A tyrosine sits on a helix among acidic neighbours, with two loop phenylalanines and a lysine among the other residues of the same site. This surface belongs to our target, the putative antitoxin YutD from Bacillus subtilis.

The target sequence is: MILIQNAEFELVHNFKDGFNEEAFKARYSDILNKYDYIVGDWGYGQLRLKGFFDDQNQKATFETKISTLDEYIYEYCNFGCAYFVLKRIRK

The starting antibody Fv is: VH: QITLKESGPTLVKPTQTLTLTCTVSGFSVTSSGLNWIRQPPGKALEWLGVIFSSGTTHYNAAFMSRLTITKDNSKNQVVLTMNNMDPVDTATYYCARNSLGLGPRLLVYWGQGTLVTVSS VL: DIQMTQSPSSLSASVGDRVTITCKASQDIDDYLAWYQQKPGKAPKLLIYDASSRFTGVPDRFSGSGYGTDFTFTISSLQPEDIATYFCQQYYSKPLTFGQGTKLEIK

Predicted complex (target, then binder):
């Protein structure tokens, strides 16, 4: 369980040990509070965070549905991109 | 258990259009990218393209002028359409799934393949 | 496109022998290299990914090594059930490309 800004997350995927809690907390911002998932990747040497919604979430757009995660990661894999997936825990 | 199965005609005449179907089970086509690959007899495998859950496709440039990959979510199927078939297109055609866990472009689960012969 | 050159094309060996197959990439692919086993009429099976990591359930006799352009696949002690075609694949960049395969037979 990862706690930040009153949000709780579960690490549900960790590719090539990409998850670093200190780096995650340093990059986290309140605009990410709305998402069901946070994905972090190291494709350009610095941690990048992107939010995704469950596919059935009314806020989801074409580019933010979690079912597009593999397409998103596919674009960055050219350089051995380490990444991780956090799922938001809701009370 | 994840499985993939290719189906379609085994004989096609030159200039005709090939349509092959990959039926998947143990996962949804809405949750994973699905690739088509072929192997001409005695030659290396050739990657044809991939379709993602969003419907977005990427094609090998060598085939993109005559290749279309589509999906049918209700049947859990991915469809390969290749126009203007030629005898050099004779090959065993496979579908295969991307991996999220081991490498984004790594092909982990493959179908058994189906041989398509293009002959007059 | 990244060309994968695999050698040898075919190989005969005895049970218990050490078998080595090589794969060369036309450009640096870091460790984005997989090895597959394919028996006649069957789906390819992933054996090795990231050049040296064994996939789940793959016996210890199968191993891989390499980084950059030169890669090696080894069966430390050949078993009768290892008769198959083996091929490498790069997944560094699109299009995905494959070695032509090595047909392995038992003497």

Every structure and binding verdict here comes from computation, not experiment. Binder residues carry H: or L: for the heavy or light chain, target residues have no prefix, and numbering is sequential along each chain. Each trial modifies the template, meaning the best design so far.

The starting design has no reliable pose from which to read contacts. What happens to binding if we introduce L:L96P in CDR-L3? Predicted binding increases, and this becomes the template. The proline makes no lasting contact with the target, so its effect may be indirect, perhaps through stiffening the loop.

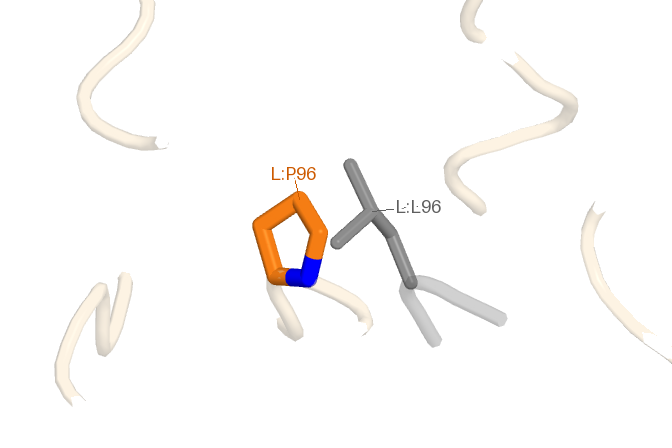
L:L96P has no target residue near enough to draw; close-ups show old side chains in gray, new ones in orange and target residues in blue. Throughout, dashed lines are the polar contacts of just the one model drawn; the text counts only contacts that most of the models share.

In CDR-H3, H:R105 rests on Y74 and hydrogen-bonds to the backbone of Y74 and C77. Is the binder worse after H:R105G? No, it is predicted to bind about the same, and the template stays. Glycine only grazes F79, but new backbone hydrogen bonds from H:T30 to S67 and H:G101 to Y83 may offset the loss.

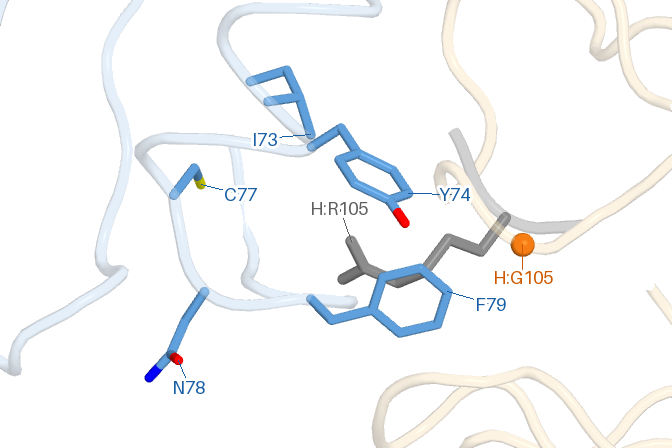
H:R105G is shown with Y74, C77 and F79.

H:T56 hydrogen-bonds to E71, H:G101 brushes H13, F15 and Y83, L:Y32 lies against F15, K16 and G80, and L:P95 has no steady partner. Is combining H:T56S, H:G101S, L:Y32D and L:P95S a gain, a loss or neutral? It is a predicted loss, and no dependable pose remains. Trading an aromatic ring for a charge beside F15 could contribute, but no substitution is isolated.

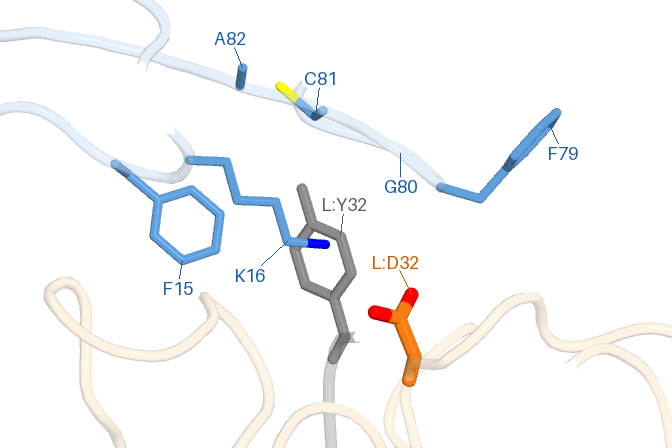
L:Y32D is shown with F15, K16 and G80.

H:L102 skims F15, L:D50 pairs with K16, L:Y92 holds F79 and G80, and L:K94 lies on Y74 while pairing with E75. Do H:L102F, L:D50E, L:Y92I and L:K94Y leave binding better or worse? Far worse, by prediction, so the template stands. Without a trustworthy pose, we can only suspect the lost positive charge near E75 or a disturbed fit at F79.

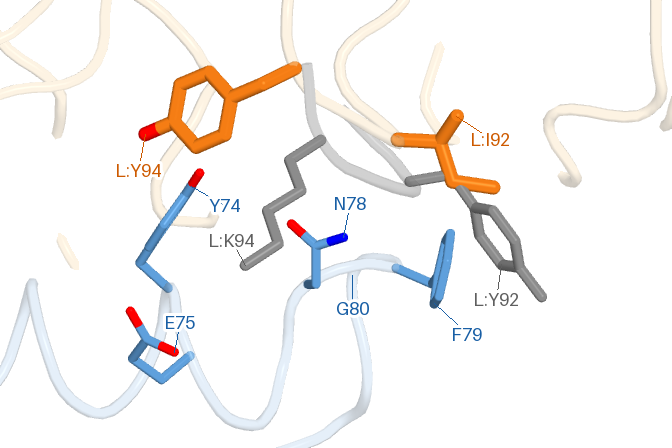
L:Y92I and L:K94Y are shown with Y74, E75, F79 and G80.

In CDR-H2, H:S54 touches F62, both it and H:T56 hydrogen-bond to E71, and H:H58 rests on Y74. In CDR-H3, H:G101 barely reaches the target. Would a variant with H:S54Y, H:T56G, H:H58R and H:G101S bind better or worse? It is expected to bind better, and all four substitutions enter the template.

H:Y54 spreads over F62, K65 and T68 and hydrogen-bonds to K65, while H:G56 hardly meets E71. H:R58 keeps the Y74 contact and forms salt bridges with E71 and E75, and the H:S101 backbone bonds to H13. Nearby, H:S53 gains hydrogen bonds to D70. A broad ring and a positive charge plausibly suit this acidic helix and its flank, though the credit belongs to the group.

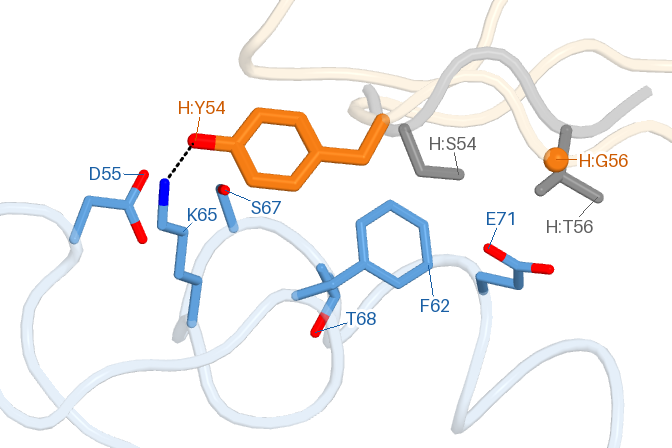
H:S54Y and H:T56G are shown with F62, K65, T68 and E71.

What verdict would you give H:R58H, which removes the arginine bridging E71 and E75? Neutral: computed binding is about flat, and the template keeps arginine. Histidine still hydrogen-bonds to E75, which suggests that a polar partner can serve here without a full positive charge.

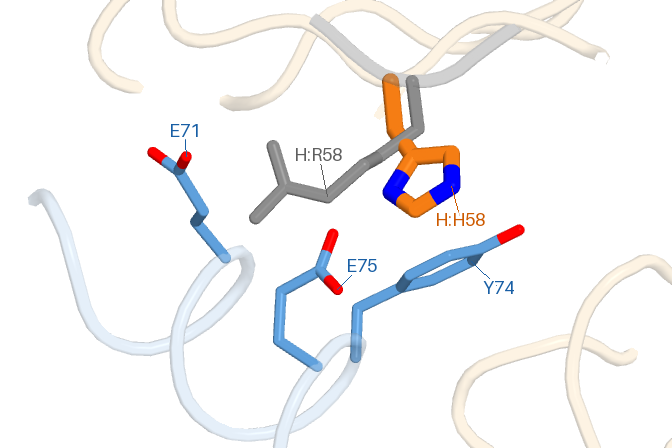
H:R58H is shown with E71, Y74 and E75.

H:P104 in CDR-H3 sits against F15 and I73. What happens to binding with H:P104V? It increases in the model, and valine joins the template. The side chain now meets I73 and Y74. Its small, branched, nonpolar shape may fit the helix better, or removing proline may let the loop settle differently.

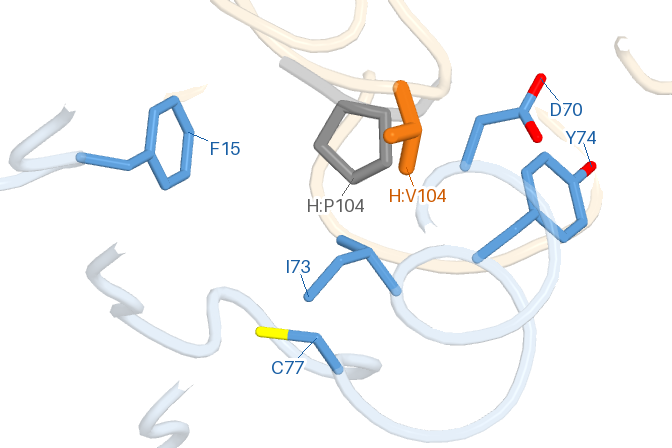
H:P104V is shown with F15, I73 and Y74.

H:Y54 now covers F62, K65, S67 and T68, H:R58 bridges E71 and E75, H:V104 meets I73 and Y74, and L:Y32 covers F15, K16 and G80. Is the binder worse after H:Y54S, H:R58H, H:V104P and L:Y32D? Yes, it is predicted to bind far worse.

Serine gives up K65, histidine hydrogen-bonds to E75, and proline loses Y74 while touching F15, I73 and C77. L:D32 forms a salt bridge with K16, but the ring's packing disappears, as does the bridge from L:D50. Several losses probably add up, with the new charge pair merely replacing an old one.

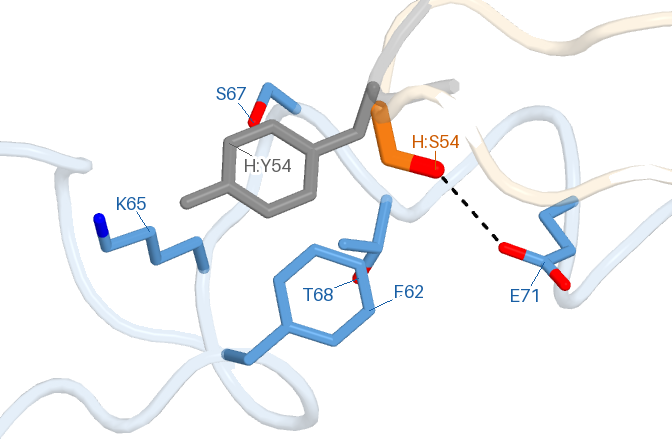
H:Y54S is shown with F62, K65, T68 and E71.

Taken alone, is H:Y54S, which lifts the ring off F62, K65, S67 and T68, a gain, a loss or neutral? It is a slight predicted loss, so tyrosine stays. Serine touches T68 and hydrogen-bonds to E71 and, through its backbone, to S67. These polar contacts seem to recover much of what the ring provides.

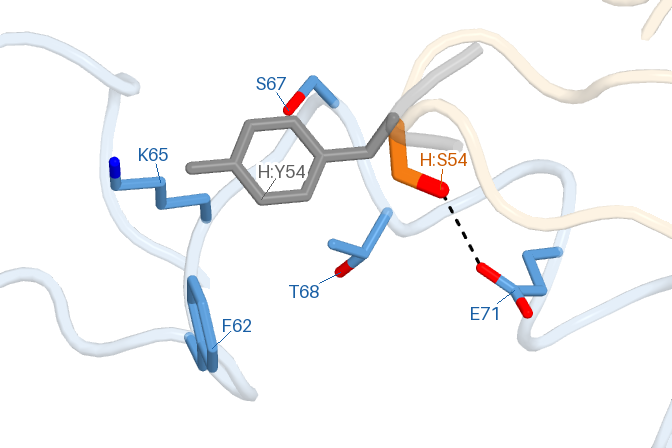
H:Y54S is shown with K65, S67, T68 and E71.

H:G33 in CDR-H1 grazes D70, H:Y54 covers the F62 patch, and H:R58 and L:K94 both pair with E75. Do H:G33N, H:Y54S, H:R58E and L:K94H leave binding better or worse? The prediction is far worse. Asparagine still only grazes D70, and serine bonds to E71. H:E58 brings a negative charge close to E75, while L:H94 keeps just a backbone bond to N78. Repulsion and lost salt bridges are likely causes, although this trial cannot separate them.

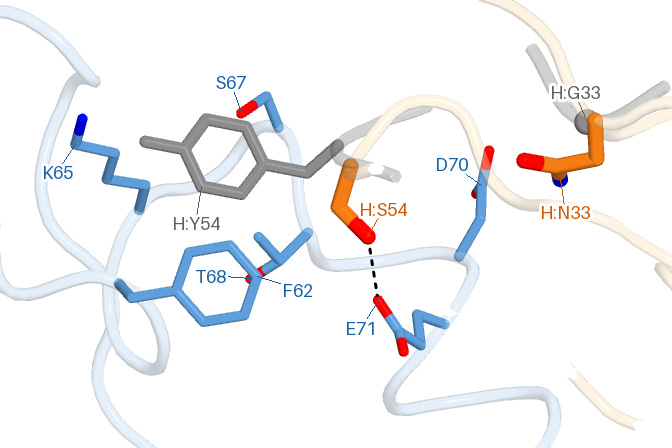
H:Y54S and H:G33N are shown with F62, D70 and E71.

H:S99 has no regular contact, the H:S101 backbone bonds to H13, H:V104 meets I73 and Y74, and H:Y54 still covers its patch. Would a variant with H:Y54S, H:S99D, H:S101E and H:V104P bind better or worse? Worse than the template, the model says. H:S54 bonds to E71, H:D99 finds no partner, H:E101 leans on H13 without the hydrogen bond, and proline again loses Y74. Serine at H:54 and proline at H:104 each fare worse in single comparisons, so the added acids need not be responsible.

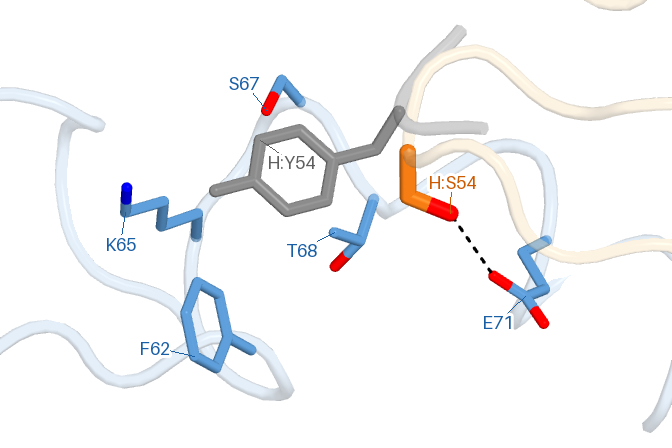
H:Y54S is shown with F62, T68 and E71.

L:Y32 in CDR-L1 lies against F15, K16 and G80 and hydrogen-bonds to the G80 backbone. What is your verdict on L:Y32M? Favourable: predicted binding goes up, and methionine enters the template. It touches the same residues without the hydrogen bond. The contacts do not explain the gain, though a flexible nonpolar chain may fit more comfortably.

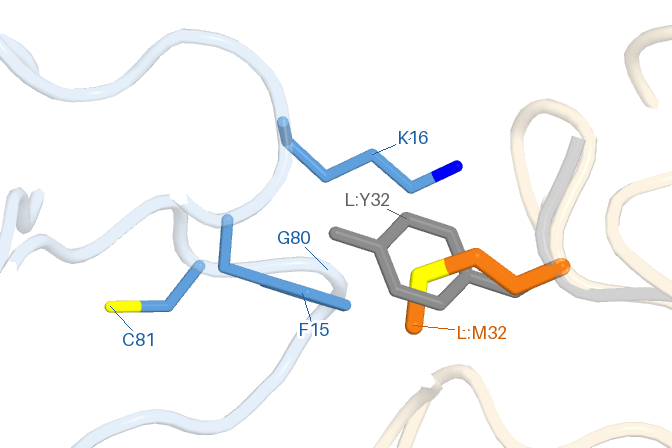
L:Y32M is shown with F15, K16 and G80.

H:G56 scarcely reaches E71. What happens if we introduce H:G56T? Computed binding decreases, and glycine stays. Threonine gains a hydrogen bond to E71, but H:W47 loses Y74, H:F52 loses D70, and H:S53 loses its backbone bond to D70. Glycine may allow a loop shape that seats these other residues better.

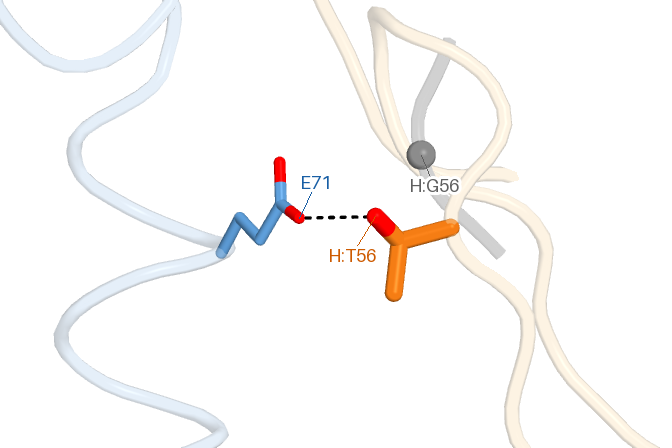
H:G56T is shown with E71.

H:S53 hydrogen-bonds to D70 through both side chain and backbone. Is the binder worse after H:S53G? Yes, it is expected to bind worse. Glycine barely meets D70, H:Y54 loses its F62 contact and K65 hydrogen bond, and H:R58 no longer lies against E71. The serine appears to anchor CDR-H2 as a whole.

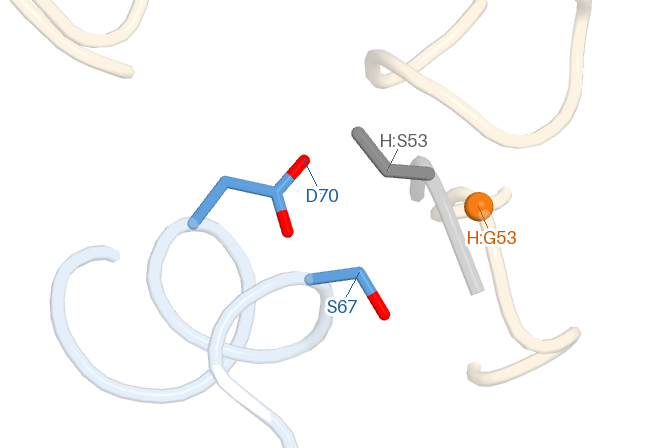
H:S53G is shown with S67 and D70.

H:V29 in CDR-H1 makes no persistent contact with the target. Is H:V29L a gain, a loss or neutral? It is predicted to be neutral, and the template is unchanged. Leucine finds no partner either, so this conservative substitution probably leaves the interface alone.

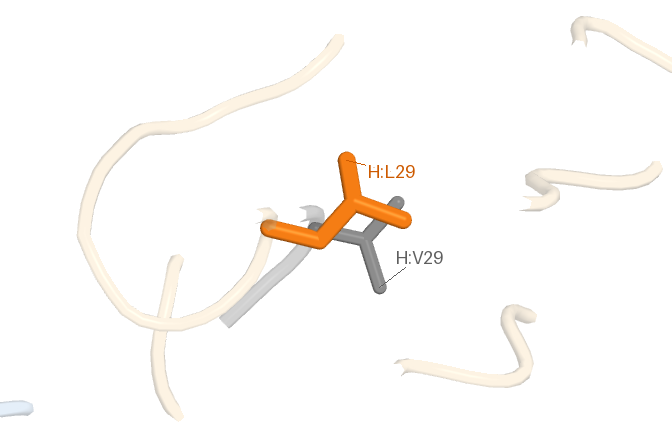
H:V29L is shown with no target residue close enough to draw.

H:V104 now nestles against D70, I73 and Y74. Does H:V104L leave binding better or worse? Far worse in the model, so valine stays. Leucine touches the same residues, but H:L100 loses L69 and I73, and L:Y92 loses a hydrogen bond to the F79 backbone. Since valine also beats proline, shape seems to matter here, and the longer leucine may displace its neighbours.

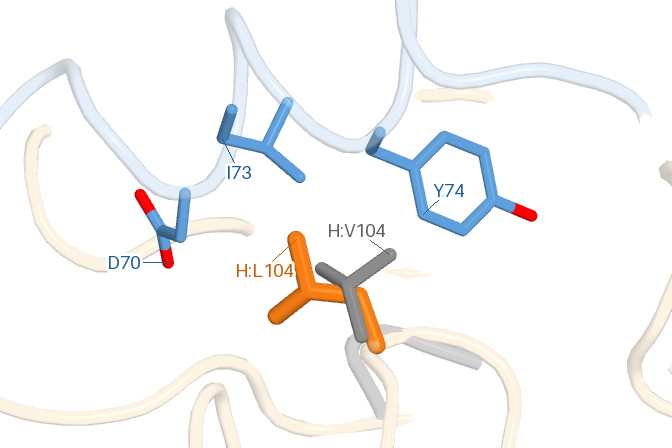
H:V104L is shown with D70, I73 and Y74.

H:F52 lies across D70, E71 and Y74, H:G56 skims E71, H:R58 bridges E71 and E75, and H:L100 fits against L69, D70, I73 and Y83. Would a variant with H:F52E, H:G56N, H:R58K and H:L100I bind better or worse? It is predicted to bind far worse than the template, with no credible pose. Replacing a ring with an acid beside D70 and E71 is a plausible cause, but any of the four could contribute.

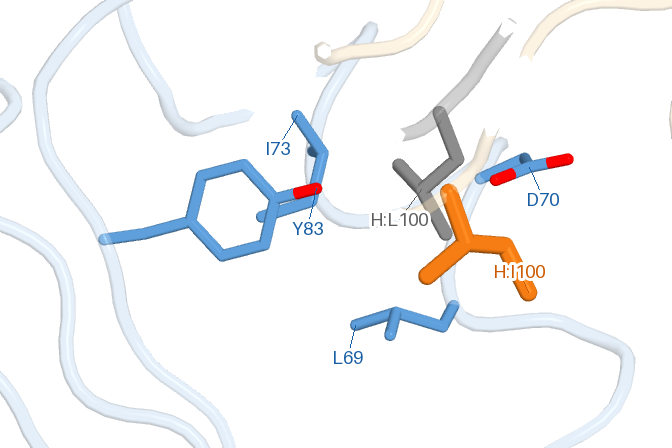
H:L100I is shown with L69, D70, I73 and Y83.

The best design overall carries L:L96P, H:S54Y, H:T56G, H:H58R, H:G101S, H:P104V and L:Y32M. It is predicted to bind far better than the start, with moderate confidence in the modelled interface.

Its sequence is: VH: QITLKESGPTLVKPTQTLTLTCTVSGFSVTSSGLNWIRQPPGKALEWLGVIFSYGGTRYNAAFMSRLTITKDNSKNQVVLTMNNMDPVDTATYYCARNSLSLGVRLLVYWGQGTLVTVSS VL: DIQMTQSPSSLSASVGDRVTITCKASQDIDDMLAWYQQKPGKAPKLLIYDASSRFTGVPDRFSGSGYGTDFTFTISSLQPEDIATYFCQQYYSKPPTFGQGTKLEIK

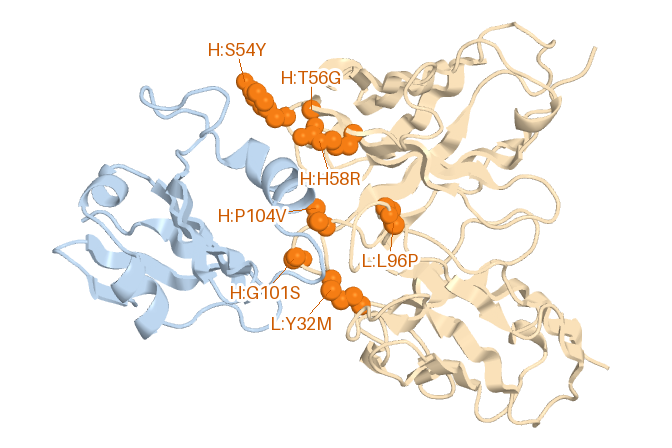
The final complex shows the target in pale blue and the binder in pale orange, with side chains that differ from the start as orange spheres.

The predictions favour a binder that surrounds Y74 and offers polar partners to the acids beside it. H:W47, H:F52 and H:V104 supply nonpolar packing, with compact valine preferred over proline or leucine. H:S53 provides a small hydrogen-bonding side chain for D70, glycine is preferred to threonine at H:56, and tyrosine has a slight edge over serine at H:54. H:R58 pairs with E71 and E75, and L:K94 with E75. Histidine does about as well at H:58, however, and H:R105 appears replaceable despite its contacts.

Around that centre, the modelled interface uses nonpolar H:L100 against L69, I73 and Y83, aromatic L:Y92 against F79 and G80, and flexible L:M32 against F15, while acidic L:D31 and L:D50 pair with K16. The predictions argue against extra bulk at H:104, removing the H:S53 side chain, and gaining a hydrogen bond at the cost of neighbouring contacts. They also disfavour acids at H:52, H:58 and L:32, though that evidence comes only from combined substitutions.